Ranking minibinder variants against 8-oxo-dGTP diphosphatase

The target was an 8-oxo-dGTP diphosphatase from Bacillota, a type of enzyme that clears oxidized guanine nucleotides. The site consisted mostly of loops, bordered by a few strand residues and part of a helix.

Target sequence: MEVKFYDNIDDELLKFAVIISKSSGKWVFCKHKNRDTYEVPGGHREANENIIDTAKRELYEETGALEFSITPISVYSVTDKNEVNGTGEETFGMLYYAEIETFEEELHSEMEKIFLWDELPTEWTYPLIQPKLISKLKEIEEAKQISGTDIDSRLRISH

Starting minibinder, 87 residues: MSEEEFRRKFRAAIEELLRERGVDDMPEEIMQEMVDAGVRASNEEDTVEISDEYADKAAREGFDPGLVFRAIVRALTVITWEEIERQ

Predicted starting complex, target first:
């Protein structure tokens, strides 16, 4: 199983969307049915959807999110390693980050399937993929903090 | 990482998780199936599956089949984070 990251590909090649989300400073996770494993919201693109439409639909369906901001983070691919000549079919998805402000009021039945946590889970439904997506998000957030710090330093020095 | 190195590390991670829960007597047949399941998930799909045969065997031996499943998933999660931290 190999996970790779890309800057861009054609929207029509993206088969799924995954949304890493926070609400009020806490991570938002879905619990896998019948198991104590956790995953971020996501799912496959349906006919006549752009990938952003998939992301918004899956986020709503799995968390009940009503008001949120959503930002693309990276295209990524997953490749199985069991092909005869050492390469498998590469499939592509879009990784998003969302800040969720509000959830629908009847969320209690849906909320029994989601969790708001300060820390990341130790038992992932997709243990070879989703930790790597979290790591990519943290890498990008860290890069923004370094860039922002450098900008602030330069502005202060100039004054 | 070679498959042999993966199997060794993965088995060690499962044993540590079981030890944390006070389990040191998991039958070797079940331990081997847990390792094989981890290898399949690593190579083919990012979804852990254990056959009903081995889940039933664990239950008959007095072990929670959910513990068997979660041990595999947690060990894979640990190994994935370790690989990320090396990079």
């Amino acid at each position: 199983m190999e996970v790779k990251f890309y800057d861009n590909i054609d929207d029509e090649l993206l088969k799924f969307a995954v949304i890493i989300s926070k609400s009020s400073g806490k991570w938002v996770f879905c619990k896998h049915k019948n198991r104590d494993t956790y995953e971020v919201p996501g799912g496959h693109r349906e006919a006549n959807e752009n990938i952003i439409d998939t992301a918004k639909r899956e986020l709503y369906e799995e968390t009940g999110a009503l008001e949120f901001s959503i930002t693309p983070i990276s295209v990524y691919s997953v490749t199985d390693k069991n092909e005869v000549n050492g390469t498998g079919e590469e499939t592509f998805g879009m990784l998003y980050y969302a800040e969720i402000e509000t959830f629908e009021e009847e969320l209690h039945s849906e909320m029994e399937k989601i969790f708001l946590w300060d820390e990341l889970p130790t038992e992932w439904t997709y243990p070879l993929i989703q930790p790597k997506l979290i790591s990519k998000l943290k890498e990008i957030e860290e890069a923004k903090q370094i860039s922002g710090t450098d900008i602030d330093s330069r502005l202060r020095i100039s004054h | 990482m070679s498959e042999e190195e993966f199997r060794r590390k993965f088995r060690a991670a499962i044993e540590e998780l079981l030890r944390e829960r006070g389990v040191d007597d998991m039958p070797e047949e079940i331990m081997q199936e847990m390792v094989d399941a981890g290898v399949r998930a690593s190579n083919e799909e990012d979804t852990v599956e254990i056959s009903d045969e081995y889940a039933d065997k664990a239950a008959r031996e007095g072990f929670d089949p959910g513990l068997v499943f979660r041990a595999i998933v947690r060990a894979l999660t640990v190994i994935t984070w370790e690989e990320i931290e090396r990079q």

Every structure and outcome described here was computed, and none was measured. Each trial mutated the current lead, at first the starting design, and was compared with it.

Trial 1 combined R74H and L76Y in binder helix 4. If tested, the pair should come out behind the current lead. R74 had rested against target E123 and L76 against target P127, and the mutant could not be placed with confidence. Histidine may have lacked arginine's reach and charge, or tyrosine may have crowded the proline.

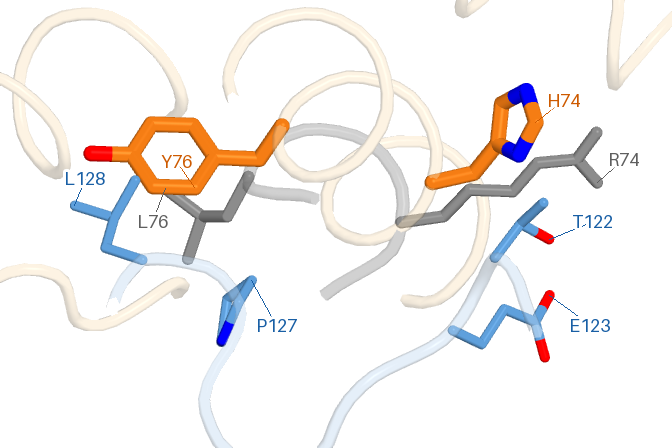
R74H and L76Y near target E123 and P127, with old side chains gray, new ones orange and target residues blue. Only one of the repeated predictions is pictured each time, with dashes for its possible hydrogen bonds; the text follows the consensus of the predictions, so the two can differ.

Trial 2 introduced F69Y and T80Y, and honestly, the prediction looked like a step backward. In helix 4, F69 had touched target R35, while T80 had hydrogen-bonded to the backbone of target P127 amid target L128, P131 and K132. No reliable pose emerged. A large ring may not have fitted the threonine's space, though neither mutation was tried alone.

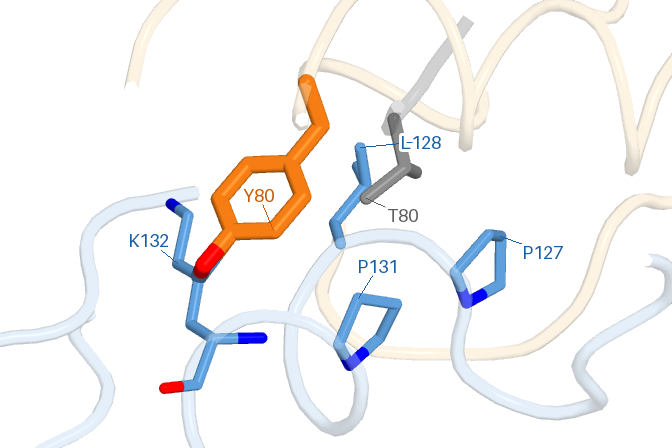
T80Y beside target P127, L128, P131 and K132.

Trial 3 made I84L. With it included, the binder was predicted to underperform the current lead. Near the end of helix 4, I84 had lain against P131, K132 and S135 of the target helix; with leucine, the binder's placement was uncertain. The two side chains are equal in size, so the position of the branch probably mattered.

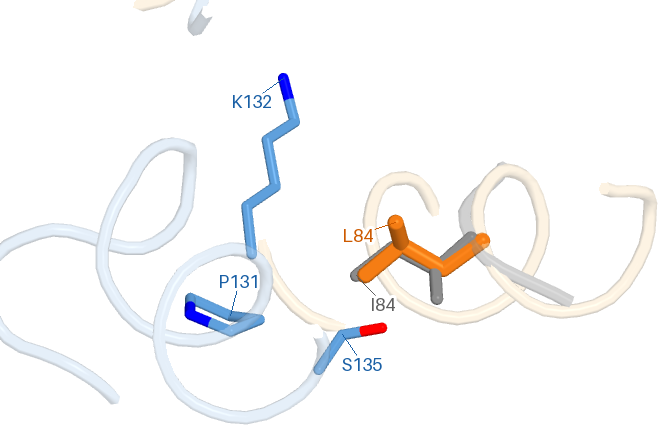
I84L beside target P131, K132 and S135.

Trial 4 tried I84V, which, if tested, should also trail the current lead. Valine kept isoleucine's branching near the backbone but gave no dependable pose. Together with the leucine result, this suggested that the target helix favored both the shape and the length of isoleucine.

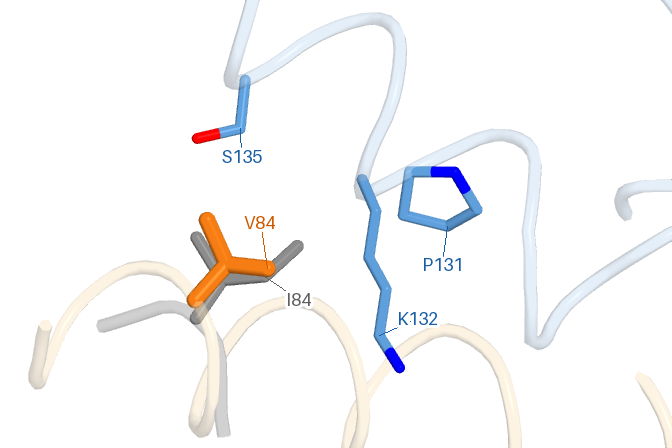
I84V beside target P131, K132 and S135.

Trial 5 paired R70N with W81V in helix 4. Frankly, the modelled mutant looked like a setback. R70 had formed a salt bridge with target D36, and W81 had covered the hydrophobic target residues L120, P131 and I134. Losing the charge or the bulk could have been responsible, but the pose was unresolved and the two effects could not be separated.

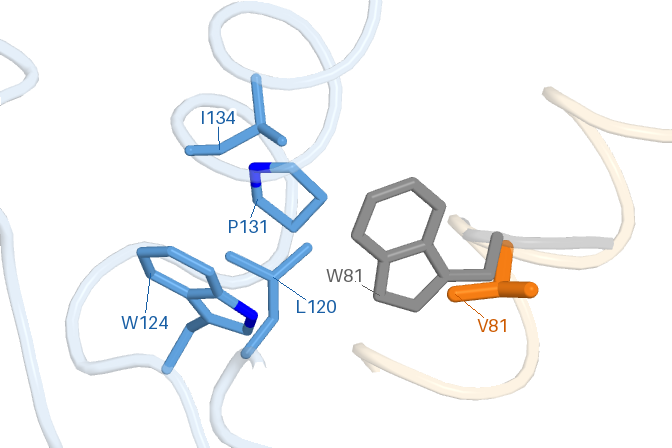
W81V, laid onto the earlier design's pose, near target L120, W124, P131 and I134.

Trial 6 combined D46I and I84W. As long as both were included, the binder was expected to lag the current lead. From a binder loop, D46 had nestled against target Y126 through I129 and hydrogen-bonded to the backbone of target L128 and I129. An isoleucine side chain cannot make such bonds, and tryptophan may have been too large for I84's place on the target helix. No trustworthy pose was available to check either idea.

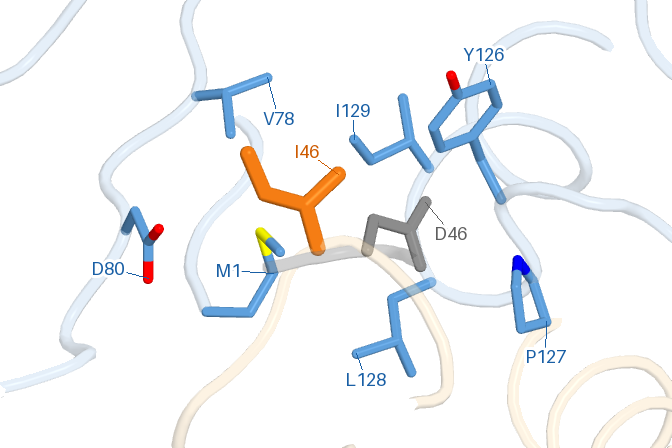
D46I near target Y126, P127, L128 and I129.

Trial 7 introduced E44S and V73M. If tested, this variant should come out far ahead of the current lead. In helix 4, V73 had contacted target T37, E123 and W124, whereas M73 met target T37, T125 and P127. The long, flexible methionine plausibly filled the space between these loops better. Binder loop position 44 only grazed the target before and after, though serine removed a negative charge near target D80.

Elsewhere, binder D52 gained a salt bridge with target R35, and binder E45 and F69 reached target M1 and T37, respectively. Binder N43 lost its backbone hydrogen bond with target K81, and binder D46 let go of target Y126 and I129. Both mutations were carried forward.

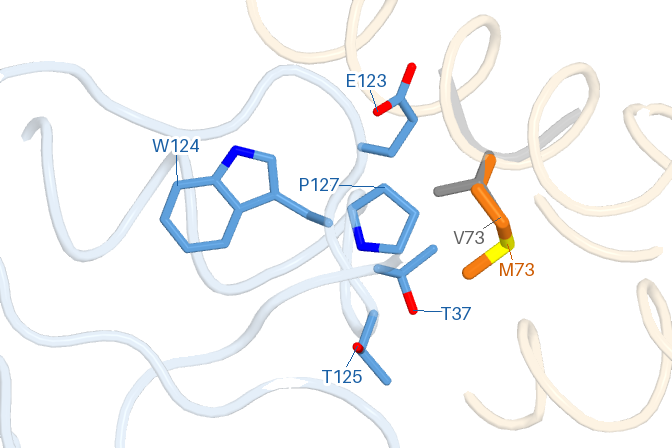
V73M among target T37, E123, W124, T125 and P127.

Trial 8 made I14A and G66R, and honestly, the prediction looked like an improvement. Position 14, in helix 1, had no lasting target contact in either form. G66, in helix 4, had none either, but arginine formed a salt bridge with target D36, despite lying near the positive target K31. That bridge was a plausible source of the gain, although I14A could have contributed. Both joined the current lead.

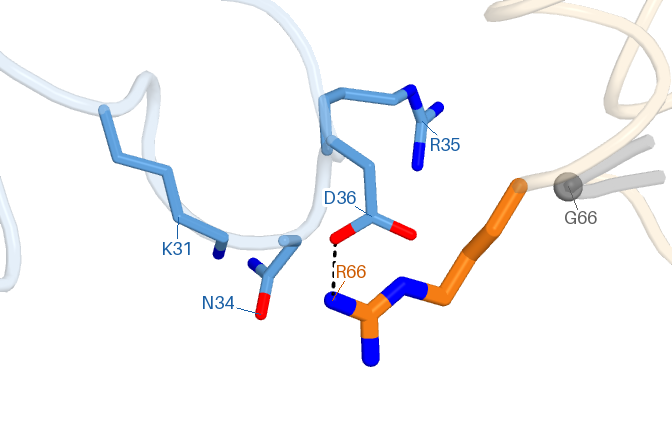
G66R near target K31, N34, R35 and D36.

Trial 9 paired L17D with M73E. With these included, the binder was predicted to fall far short of the current lead. L17, in helix 1, had only brushed target E123, while M73 had sat against target T37 and P127. The mutant found no convincing pose. Glutamate may have buried a charge at a largely nonpolar contact, and aspartate may have unsettled the binder's fold.

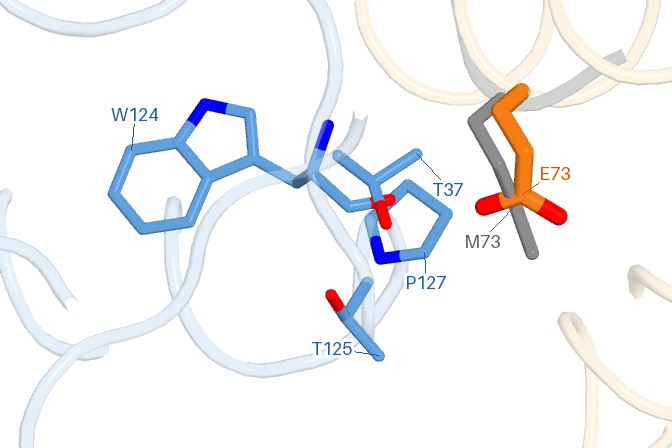
M73E near target T37, W124, T125 and P127.

Trial 10 tried F69L and E83L in helix 4. If tested, the pair should finish about level with the current lead. L69 kept phenylalanine's contact with target R35 but lost target T37, and L83 gave up a glancing contact with target K132. Neither the ring nor the acid seemed essential, and the current lead stayed unchanged.

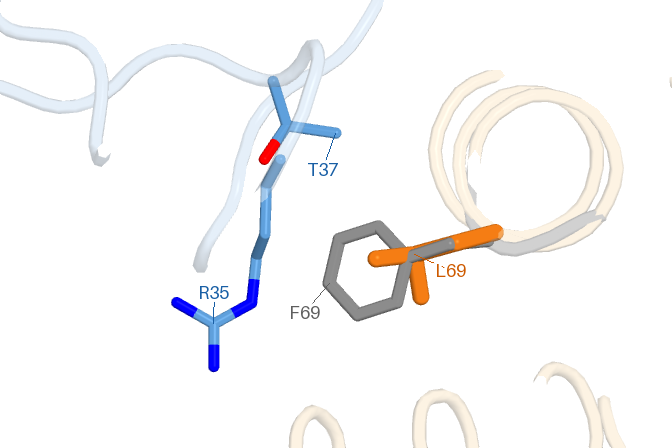
F69L beside target R35 and T37.

Trial 11 combined R66P and R74N. Frankly, the computed result looked like a step backward. Proline lost the salt bridge to target D36 and may have strained helix 4. N74 still touched target E123 and hydrogen-bonded to target T122, through that residue's backbone, but arginine's salt bridge to E123 was gone. Losing two charge pairs offered a likely explanation.

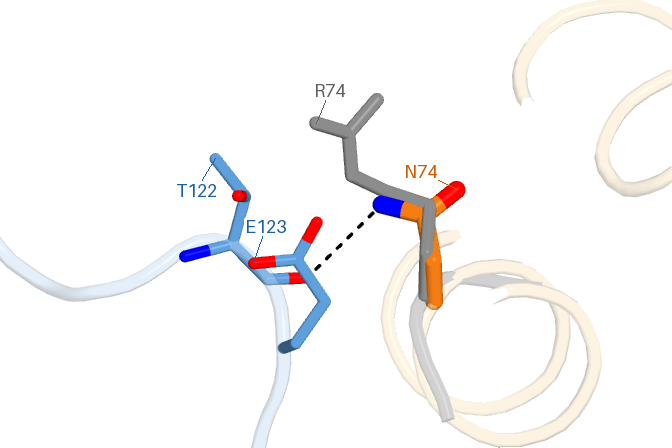
R74N beside target T122 and E123.

Trial 12 made I30L in helix 2. As long as it was included, the binder was predicted to outbind the current lead. Neither side chain held a steady target contact. Elsewhere, binder N43 gained packing against target K81 and binder T80 against target P127, while binder R74 lost its hydrogen bond to target T122. These shifts did not clearly explain the gain, which may have come from packing within the binder. I30L was carried forward.

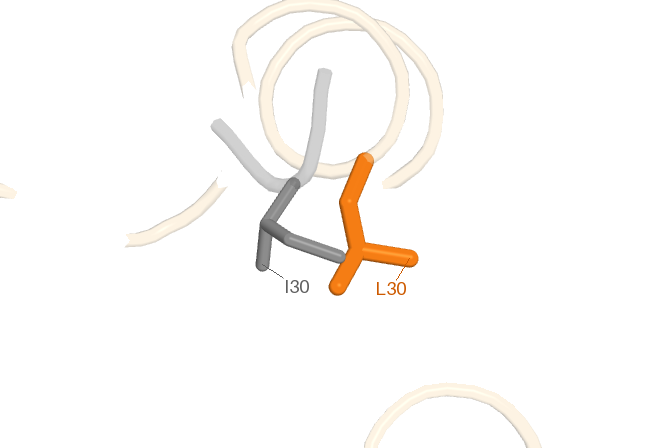
I30L, with no target residue close enough to be drawn.

Trial 13 tried A41L, also in helix 2. If tested, it should rank below the current lead. Alanine and leucine both only skimmed target L128, so the contacts did not account for the result. The larger side chain may have crowded its neighbors in the binder.

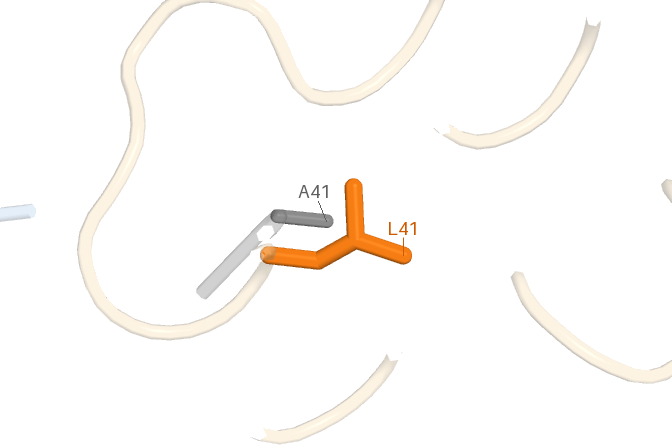
A41L, with no target residue close enough to be drawn.

Trial 14 made M73V, and honestly, the prediction looked like a large step backward. Valine kept methionine's contacts with target T37 and P127 and added target E123, but binder N43 lost its packing against target K81, and binder T80 against target P127. This single reversal indicated that methionine supplied much of the gain in trial 7, probably through a closer fit.

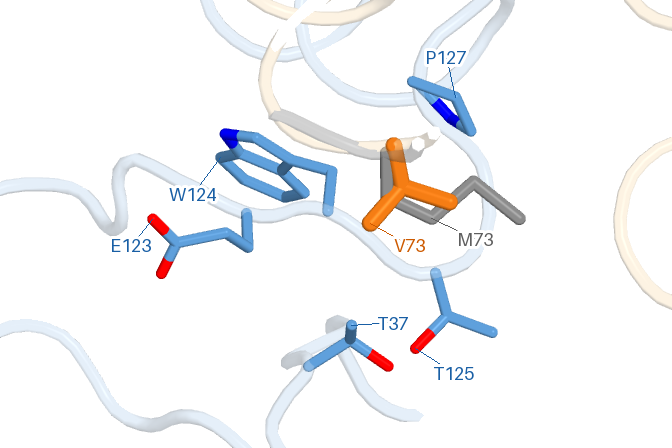
M73V among target T37, E123, W124, T125 and P127.

Trial 15 introduced W81L. With it in place, the binder was expected to track the current lead closely. Tryptophan had spanned target L120, P131 and I134, whereas leucine scarcely reached P131. Binder N43 and T80 also lost contact with target N82 and P131, respectively. The contacts did not explain the tie; the large ring apparently contributed less than its footprint suggested. W81 was retained.

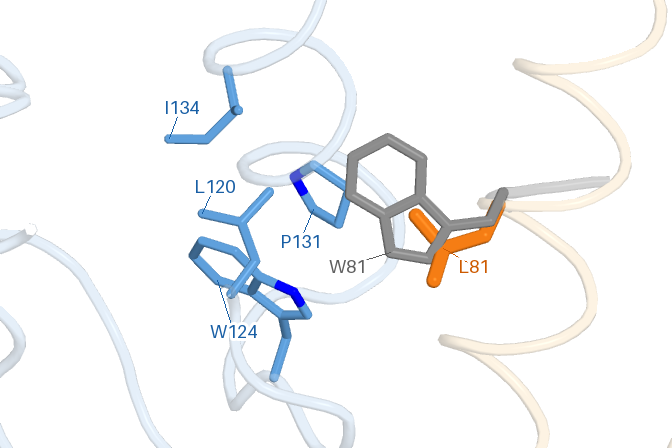
W81L near target L120, W124, P131 and I134.

Trial 16 paired L17A with R66M. If tested, this variant should come out behind the current lead. A17 lost a faint contact with target E123. R66 had touched target N34, hydrogen-bonded to the backbone of target R35 and paired with target D36, while methionine merely leaned on D36. Binder R21 and R70 gained salt bridges to target E123 and D36, respectively, but binder V48 lost target Y126. The result fitted a preference for arginine at 66, although L17A may have shared the cost.

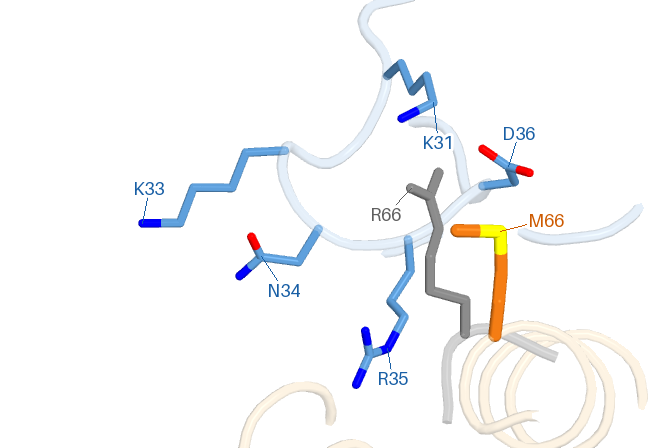
R66M near target K31, N34, R35 and D36.

Trial 17 combined E45L and T77V. Frankly, the modelled mutant looked like a major setback. In the binder loop, L45 still touched target M1 and D80 but lost a backbone hydrogen bond to D80. In helix 4, V77 kept target T122 and W124 and added target P127, but lost threonine's hydrogen bond to the W124 backbone. Binder N43, V48 and R70 also shed contacts. The missing bonds may have outweighed any relief from removing an acid beside target D80.

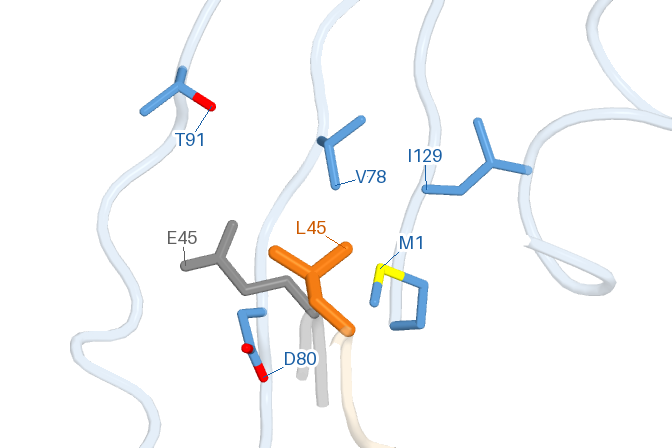
E45L near target M1, V78, D80, T91 and I129.

Trial 18 made T77Y. As long as it was included, the binder was predicted to underperform the current lead. Tyrosine kept target T122 and W124 and reached target P131, but gave up the hydrogen bond to the W124 backbone. Binder R74 regained its bond to target T122, while binder N43, R70 and T80 each lost a contact. Extra bulk seemed a poor substitute for a small, well-placed hydroxyl.

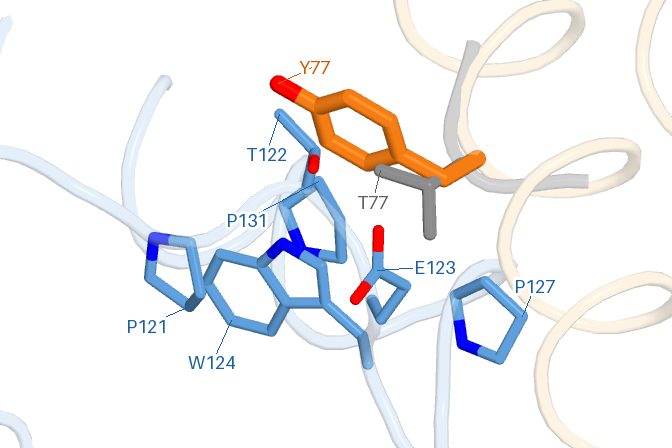
T77Y near target T122, W124, P127 and P131.

The best design overall came from trial 12. It carried I14A, I30L, E44S, G66R and V73M, had a confidently predicted interface, and ranked far above the start.

Final sequence: MSEEEFRRKFRAAAEELLRERGVDDMPEELMQEMVDAGVRASNSEDTVEISDEYADKAAREGFDPRLVFRAIMRALTVITWEEIERQ

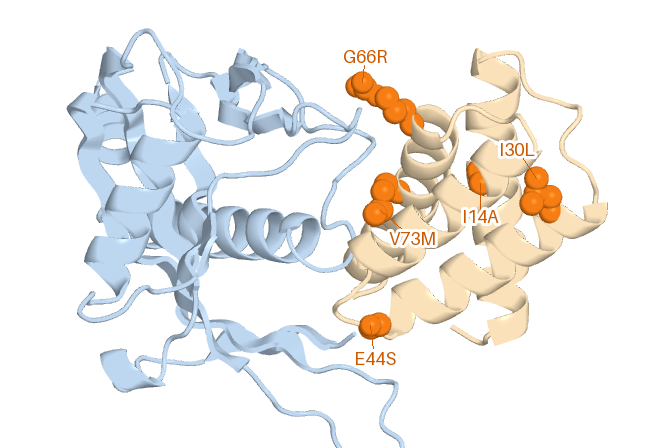
The final complex, with the target pale blue, the binder pale orange and side chains that differ from the start as orange spheres.

For this target, the predictions favored an interface carried by binder helix 4. The clearest preferences were a long, nonpolar methionine at 73 against target T37 and P127, a small threonine at 77 bonded to the backbone of target W124, and isoleucine at 84 on the target helix. Away from the interface, leucine was preferred at 30. Paired mutations gave less certain support to arginines at 66, 70 and 74 facing target D36 and E123, threonine at 80, and glutamate at 45. Binder positions 69 and 81 tolerated leucine.

The predictions disfavored valine at 73, extra bulk at 41 or 77, and even close relatives of isoleucine at 84. Variants that put an acid at 73, removed the arginines or gave up hydrogen bonds to the target's loop backbone also ranked lower.